# Reading an antibody interface on a bacterial DNA-binding protein

Our target is a bacterial DNA-binding protein, or possibly one domain of it, and our binder is an antibody Fv.

Target sequence: MLNAFRNYNRSNLLEVPKIKDLIYEIRGEQVMLDSDLALAYEVETRRINEAVARNKNKFPERFSWILTEDDLLNLRSQFATSSLKNNYGGRRYDIRVFTEQGVAMLATILKSKTAIEISIHIMDAFVTM

Starting design: VH: QVQLTESGPGLVAPSQSLSITCTVSGFPLASYAMHWVRQPPGKGLEWLVVIGALGNTDYNSALKSRLSISKDNSKSQVFLKMNSLQTDDTAMYYCARDELMDYWGQGTTLTVSS VL: DIELTQSPATLSVTPGDSVSLSCRASQSIDTYLHWYQQKSHESPRLLIKYADFLESGIPSRFSGSGSGTDFTLSINSVETEDFGMYFCQQDDSDQLTFGGGTKLEIK

Co-folded model of the target and the binder:
């Protein structure tokens, strides 16, 4: 059920201008949320976090981190300007974010043809910011 | 160092309420999910509830009417309340960190007896 | 709820033996199956995540396999510190469940 619902909403994220609405600023860095990346890649959010855990040496904190309380307050202030809510990707208990370098590293791990194409669009969105 | 420590009343009479606290250190509580899990003497593990970093919760559906979880990030504390205790609620109560329960406390024993 | 059935209930072995512990789910849970060890008078300890991903600090004699409904925890050459209870746990559902456990005991 959740996967079918996520796939229905994914089409809104394939374009660079739509992806730019999902780039936030936390700690002075441009980041994307694990759940938005999961929706774009058509995987569960837990699979994104599993990939980080299995490849921890490839994700220094400047590439990806779990939001602290202060980060969450900052993020909540930005949701009022976002056109999309990121409730998709199954149950969710914490929020991991990825910088541009973090997403680039994640793309090397998610080797599907679809993941490669989506990663290019995501990188283009970061560059135009 | 990551530490989790449960504290509770030890002995409670039937029909009363349980209130137990998990005090954590070595990580920011606001960034992690926290679980409560219990283990009756000589028996297996039963998951009770999780509270996420965002404060969202999921409860064991069989116990949901009697359970409440909350937390205070500034005190690094997670609270479990359970109402209408019966003798079969006698167990060791553990808190555990993260979605995957990577760190556990030592547990606190609850005995429900008249 | 997703029921996890562990077998056997008890394994009696000598240090140095290799063993396999089974966990079967009542429906597919993909690889959302995790293994915990609990020694006598201790808290559970996470061993394996996502069916086959060994937790940091866990000896390499432990390994996991499986997907869907059938999962196995293997211990190559059991050591004396390995005796205790082993539990599988699934989080494919928002109703997290544990198996009933397998007791690994000295013969």
């Amino acid at each position: 059920m959740l996967n079918a619902f996520r796939n229905y909403n994914r089409s809104n994220l394939l374009e660079v201008p739509k992806i730019k609405d999902l780039i936030y600023e936390i700690r002075g860095e441009q980041v994307m949320l694990d759940s938005d990346l999961a929706l774009a890649y058509e995987v569960e959010t837990r699979r994104i976090n599993e990939a980080v855990a299995r490849n921890k040496n490839k994700f220094p904190e400047r590439f990806s981190w779990i939001l602290t309380e202060d980060d969450l307050l900052n993020l909540r202030s930005q949701f009022a300007t976002s056109s999309l809510k990121n409730n998709y990707g199954g149950r969710r208990y914490d929020i991991r974010v990825f910088t541009e370098q973090g997403v680039a590293m994640l793309a090397t791990i998610l080797k599907s043809k679809t993941a490669i194409e989506i990663s290019i669009h995501i990188m283009d969105a970061f560059v135009t910011m | 160092q990551v530490q989790l420590t449960e504290s509770g009343p030890g002995l409670v009479a039937p029909s009363q309420s349980l209130s137990i606290t998990c005090t954590v250190s070595g990580f920011p509580l606001a960034s992690y999910a926290m679980h409560w899990v219990r283990q009756p003497p000589g028996k297996g593990l039963e998951w009770l509830v999780v509270i996420g970093a965002l404060g969202n919760t999921d409860y064991n559906s069989a116990l949901k009417s009697r359970l409440s979880i909350s937390k205070d990030n500034s005190k690094s504390q997670v609270f479990l309340k359970m109402n209408s205790l019966q003798t079969d609620d006698t167990a060791m109560y553990y808190c555990a960190r993260d979605e995957l329960m990577d760190y556990w406390g030592q547990g606190t024993t609850l005995t429900v007896s008249s | 709820d997703i029921e996890l059935t562990q077998s056997p209930a008890t394994l009696s072995v000598t240090p140095g033996d290799s063993v396999s512990l089974s966990c079967r789910a009542s429906q597919s849970i993909d690889t959302y199956l995790h293994w915990y060890q609990q020694k006598s008078h201790e808290s559970p300890r996470l061993l394996i995540k996502y069916a086959d991903f060994l937790e940091s600090g866990i000896p390499s004699r432990f390994s996991g396999s499986g997907s869907g409904t059938d999962f196995t925890l293997s211990i190559n050459s059991v050591e004396t510190e390995d005796f205790g209870m082993y539990f599988c746990q699934q989080d494919d559902s928002d109703q997290l469940t544990f198996g009933g456990g397998t007791k690994l005991e000295i013969k």

Every structure here is a computed model, so take each effect on binding as a prediction, not a measurement. Numbering runs sequentially along each chain. Binder residues are marked VH or VL, and unmarked residues belong to the target.

The starting design rests on two neighbouring surfaces. VL faces a charged, helical patch, where VL D30 forms a salt bridge with R47, VL D52 with R54, and VL D91 and VL D92 with R46. VL Y32 lies against E44, R46 and R47, VL Y50 against E50, and VL F53 against A53 and R54.

VH holds the loop from R91 to I95. VH V50, VH D58 and VH E99 surround Y93, while VH L54 touches I95 and the helical L72. We compare each mutant with the working design, the best one so far.

## 1. VH E99->S and VL F53->Y

Can a mutant with VH E99->S and VL F53->Y out-bind the starting design? No, it is predicted to fall far short.

VH E99, in CDR-H3, pairs with R91 and leans on Y93, though it also sits near the like-charged D94. Serine has neither its reach nor its charge. Tyrosine adds a hydroxyl to the VL ring beside A53 and R54. The mutant has no reliable modelled pose, and either swap could be responsible. We keep the starting design.

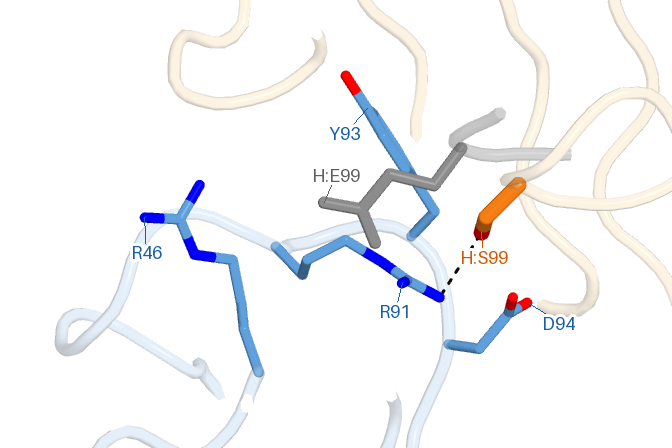
VH E99->S with target R46, R91, Y93 and D94; in close-ups the old side chain is gray, the new one orange and the target's residues blue. The close-ups each come from a single predicted structure, whose polar contacts are dashed; the discussion ignores those that don't recur across predictions.

## 2. VH D98->G and VL F53->D

How would you characterise binding after VH D98->G and VL F53->D? The prediction is improved binding.

VH D98 sits close to D94, acid against acid, and glycine withdraws from the target. VL D53 gives up the ring's contact with A53 but stays against the positive R54. Both swaps plausibly improve the charge match, though we cannot divide the credit. Elsewhere, VH L54 gains contact with T68, while hydrogen bonds from VH D58 to Y93 and VL Y32 to E44 disappear. This mutant becomes the working design.

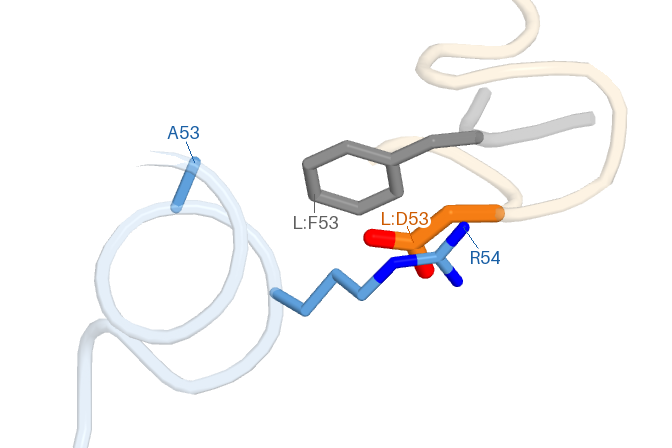
VL F53->D with target A53 and R54.

## 3. VL Y32->N and VL D52->S

Should a mutant with VL Y32->N and VL D52->S bind worse than the working design? Yes, far worse, by prediction.

VL Y32, in CDR-L1, rests against R46, and VL D52, in CDR-L2, pairs with R54. Asparagine lacks the broad ring that suits an arginine neighbour, and serine cannot form a salt bridge. Either loss might matter, but there is no dependable pose to inspect. Neither swap is kept.

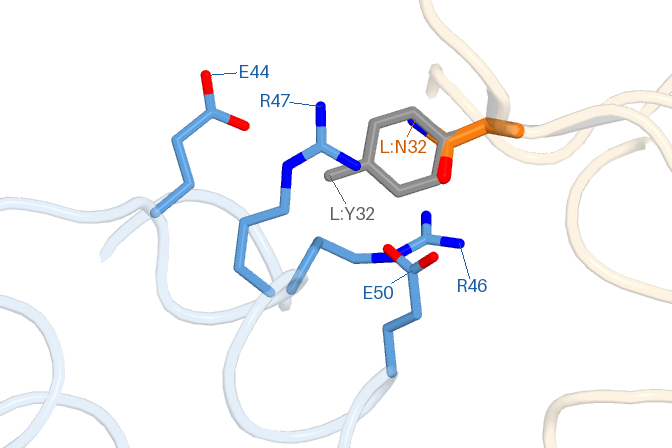
VL Y32->N, laid onto the earlier design's pose, with target E44, R46, R47 and E50.

## 4. VL Y50->D and VL D53->Y

Can VL Y50->D with VL D53->Y beat the working design? No, its predicted binding is much weaker.

VL Y50 covers E50 and A53 and makes a backbone hydrogen bond with R54. Aspartate there would replace a ring with a negative charge near E50, while tyrosine at VL 53 removes an acid beside R54. The model finds no convincing placement, so a poorer charge match is only an inference. We discard the pair.

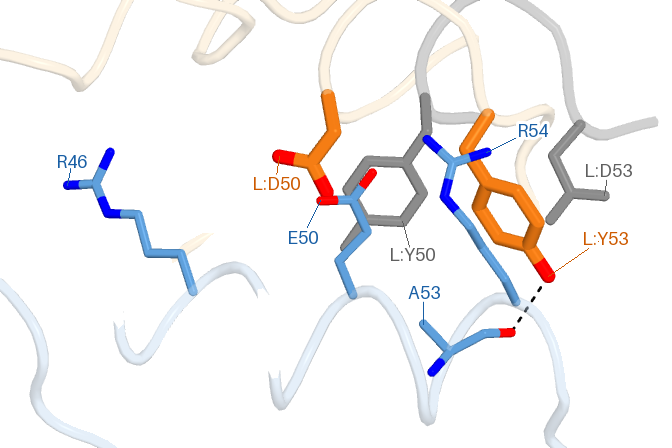
VL Y50->D and VL D53->Y with target R46, E50, A53 and R54.

## 5. VH A33->T and VH L54->I

What do VH A33->T and VH L54->I do to binding? They are predicted to strengthen it.

VH A33, in CDR-H1, only grazes Y93 and D94, whereas threonine offers a hydroxyl and hydrogen-bonds to D94. VH L54 touches L67, T68, L72 and I95; isoleucine stays hydrophobic but retains only L72. Meanwhile, VH A30 settles against T68, and VH E99 gains a hydrogen bond to the backbone of D94. A firmer hold on that loop may explain the gain, although neither swap is tested alone. Both enter the working design.

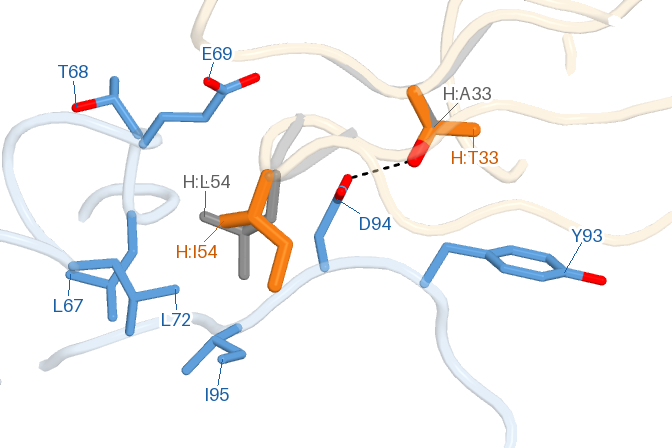
VH L54->I and VH A33->T with target L67, T68, E69, L72, Y93, D94 and I95.

## 6. VH G55->I and VL D52->Q

Would you expect VH G55->I with VL D52->Q to weaken binding? Yes, the predicted loss is large.

VH G55 just brushes E69, and isoleucine brings a branched side chain to this flexible CDR-H2 position. Glutamine at VL 52 can hydrogen-bond but has no charge for R54. No trustworthy pose emerges. The missing salt bridge is a suspect again, though the VH swap may contribute. The working design stands.

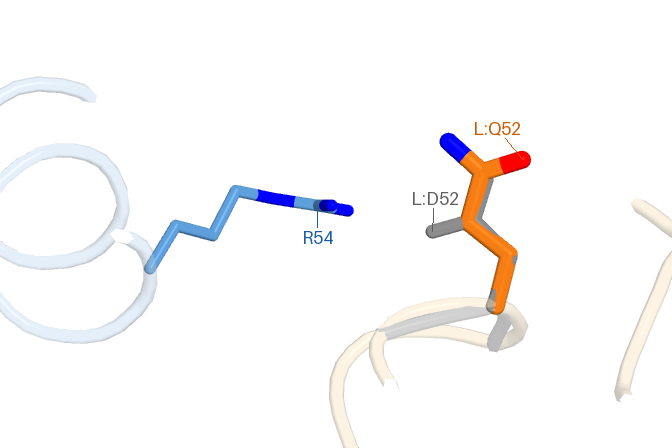
VL D52->Q, laid onto the earlier design's pose, with target R54.

## 7. VH S31->T and VL D52->E

Can a mutant carrying VH S31->T and VL D52->E bind more tightly than the working design? No, it is predicted to fall short.

Threonine at VH 31, like serine, hardly touches I66 and T68. Glutamate at VL 52 preserves the salt bridge to R54. VL Y32 even gains a hydrogen bond to E50, and VL Y50 packs against A53 and R54. These contacts do not explain the decline. Perhaps the longer acid fits less comfortably. We keep neither swap.

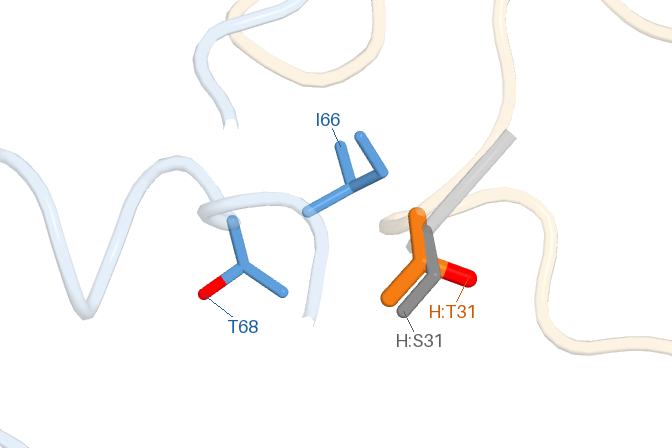
VH S31->T with target I66 and T68.

## 8. VH L100->V and VL Y50->H

How does binding fare with VH L100->V and VL Y50->H? The model says it is impaired.

VH L100 makes glancing contact with A53, which the shorter valine loses. Histidine at VL 50 still lies against E50, but the backbone hydrogen bond with R54 is gone. A smaller ring may fill this site only partly, though the valine could share the blame. The working design is unchanged.

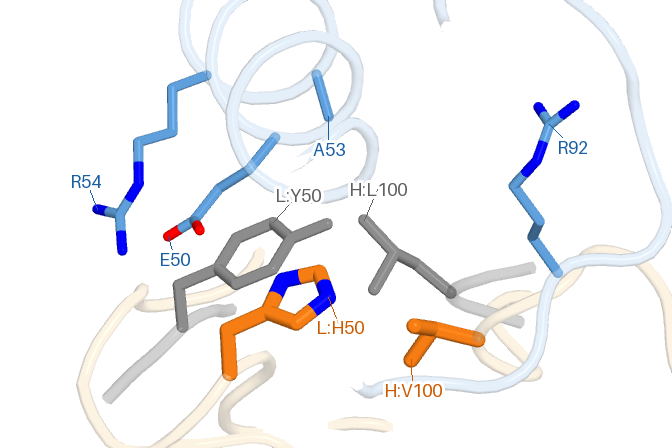
VL Y50->H and VH L100->V with target E50, A53, R54 and R92.

## 9. VH N56->V and VH E99->D

Should VH N56->V with VH E99->D bind less well than the working design? No, about the same is predicted.

VH N56 hydrogen-bonds to the backbone of Y93, and valine packs against that residue instead. VH E99 by now packs against R92 and Y93, forms a salt bridge with R92 and hydrogen-bonds to the backbone of Y93 and D94. The shorter aspartate scarcely reaches Y93.

The contacts do not readily explain a tie. Valine's packing, or less repulsion from D94, might offset the losses. We leave both swaps behind.

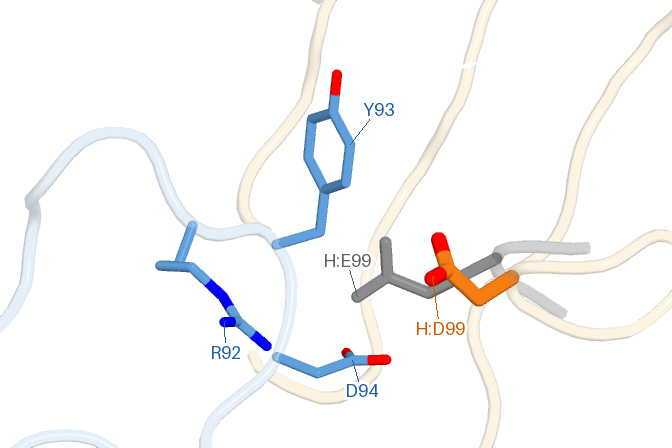
VH E99->D with target R92, Y93 and D94.

## 10. VH G55->H and VL D53->G

Can VH G55->H with VL D53->G outdo the working design? No, the prediction is a tie.

Histidine at VH 55 turns a faint touch on E69 into real packing, so this position can accept a side chain. Glycine at VL 53 nearly loses contact with R54. The changes may cancel, or both may matter little; either way, the acid at VL 53 looks dispensable in this pairing. Neither is carried forward.

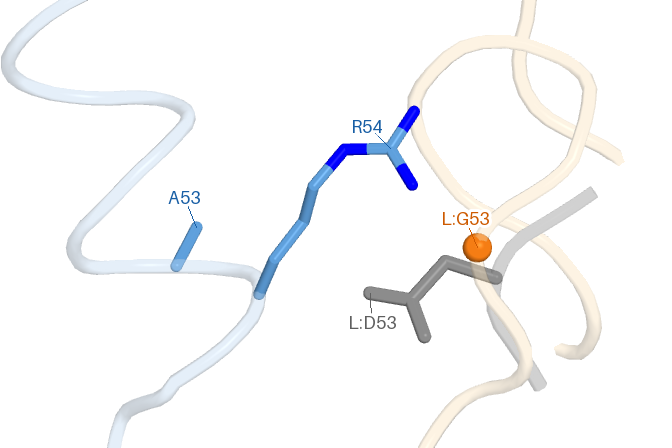
VL D53->G with target A53 and R54.

## 11. VH I54->D and VL Y50->I

How would you describe binding with VH I54->D and VL Y50->I? It is predicted to be severely impaired.

VH I54 makes a hydrophobic contact with L72, a poor partner for aspartate. Isoleucine at VL 50 replaces the flat ring against E50 with a branched aliphatic group. Both sites plausibly suffer, but the mutant cannot be placed with confidence. We set it aside.

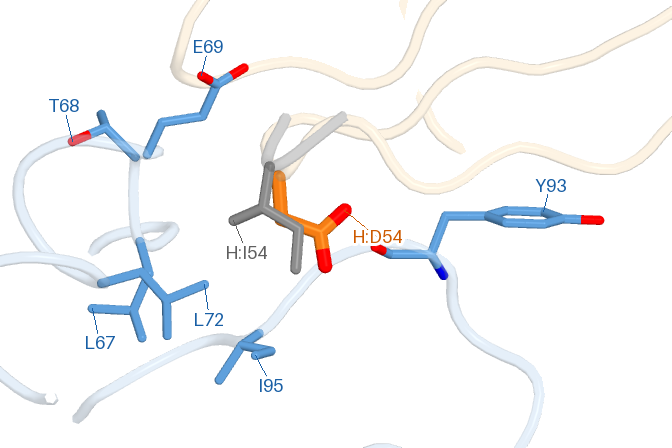
VH I54->D, laid onto the earlier design's pose, with target L67, T68, E69, L72, Y93 and I95.

## 12. VL D94->V and VL L96->V

Do you expect VL D94->V and VL L96->V to cost us binding? No, the computed result is about level.

Both positions are in CDR-L3. VL D94 skims R91 and Y93, while its replacement packs against G90. Shortening VL L96 removes a faint contact with Y93, and VH D58 regains its hydrogen bond to that tyrosine. These marginal contacts seem to carry little weight. We stay with the working design.

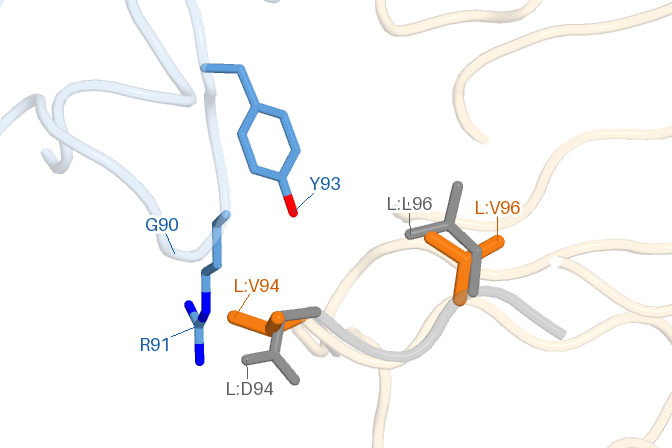
VL D94->V and VL L96->V with target G90, R91 and Y93.

## 13. VH V50->Y and VL D30->E

Can the mutant with VH V50->Y and VL D30->E out-bind the working design? No, they are predicted to bind about equally.

VH V50 packs against Y93; tyrosine instead lies against R92 and hydrogen-bonds to its backbone. Glutamate at VL 30 keeps the R47 salt bridge but approaches the negative E44. VL Y32 also gains a hydrogen bond to E44, and VL D94 packs against R92. The new contacts may simply balance the lost packing and added repulsion. Neither swap is adopted.

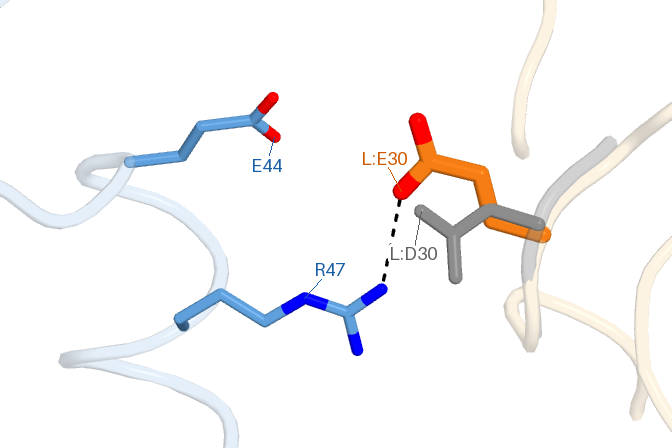
VL D30->E with target E44 and R47.

## 14. VL D30->G and VL D94->E

What becomes of binding with VL D30->G and VL D94->E? It is essentially unchanged in the model.

Glycine at VL 30 gives up the R47 salt bridge altogether. The longer acid at VL 94 moves from a light touch to packing against R91. Either this compensates, or that bridge contributes little. A salt bridge in a model need not be essential. The working design stays as it is.

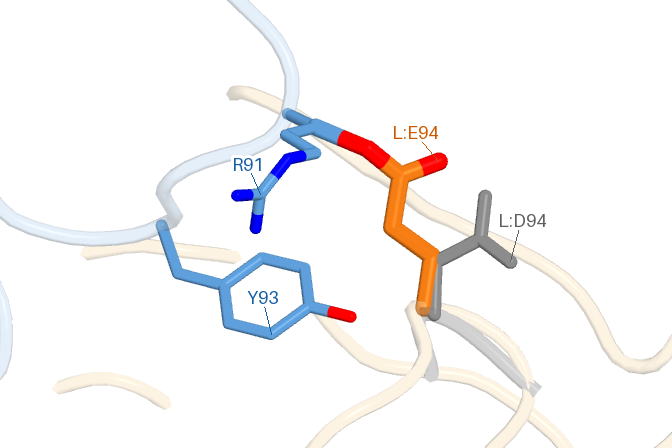
VL D94->E with target R91 and Y93.

## 15. VH I54->R and VL Y50->N

Should VH I54->R with VL Y50->N bind worse than the working design? Yes, it is predicted to bind far worse.

Arginine puts a long, charged side chain where isoleucine meets L72. Asparagine removes the ring that rests on E50. No credible pose results. Both charged replacements at VH 54 come with a loss of VL Y50, so we cannot isolate their cost. We drop this pair too.

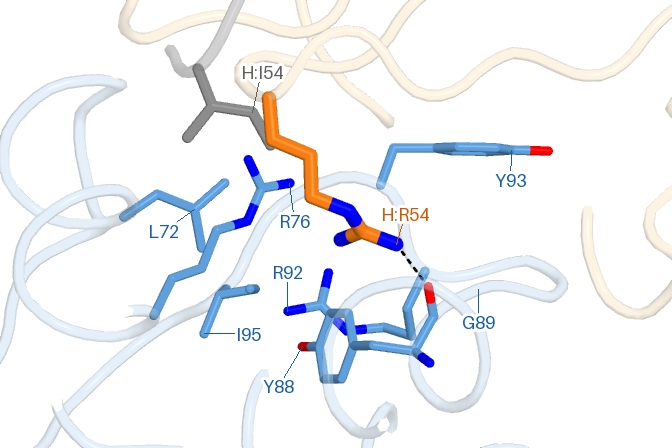
VH I54->R with target L72, R76, Y88, G89, R92, Y93 and I95.

## What does this target want?

The best design overall is the mutant from trial 5, carrying VH A33->T, VH L54->I, VH D98->G and VL F53->D. It is predicted to bind far better than the start, with a confidently modelled interface.

Final design: VH: QVQLTESGPGLVAPSQSLSITCTVSGFPLASYTMHWVRQPPGKGLEWLVVIGAIGNTDYNSALKSRLSISKDNSKSQVFLKMNSLQTDDTAMYYCARGELMDYWGQGTTLTVSS VL: DIELTQSPATLSVTPGDSVSLSCRASQSIDTYLHWYQQKSHESPRLLIKYADDLESGIPSRFSGSGSGTDFTLSINSVETEDFGMYFCQQDDSDQLTFGGGTKLEIK

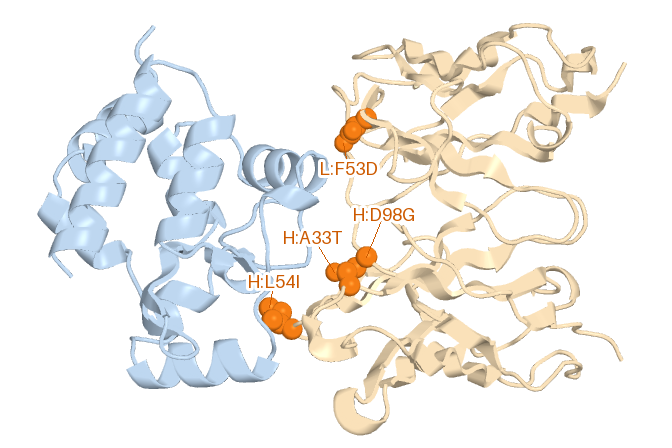
The whole final complex, with the target pale blue, the binder pale orange and side chains that differ from the start as orange spheres.

Because swaps come in pairs, preferences at single positions remain inferences. On the helical patch, the predictions favor aspartate at VL 52 for R54 and tyrosine at VL 50 against E50. Every mutant altering either loses ground, less sharply when it retains an acid or a ring, respectively. The best design also keeps VL Y32 against R46 and R47, and VL D92 paired with R46. VL 53 accepts aspartate or glycine, whereas both mutants with tyrosine there fare badly.

Around the target's loop, the predictions favor threonine at VH 33 to hydrogen-bond with D94, glycine in place of the acid at VH 98, and an acid at VH 99, where glutamate reaches R92. A hydrophobic side chain at VH 54 suits L72. VL 30, VL 94 and VL 96 appear more forgiving.

The models thus counsel against neutralising VL 52, removing the VL tyrosine rings, putting charge against L72, or crowding D94 with an acid that has no positive partner.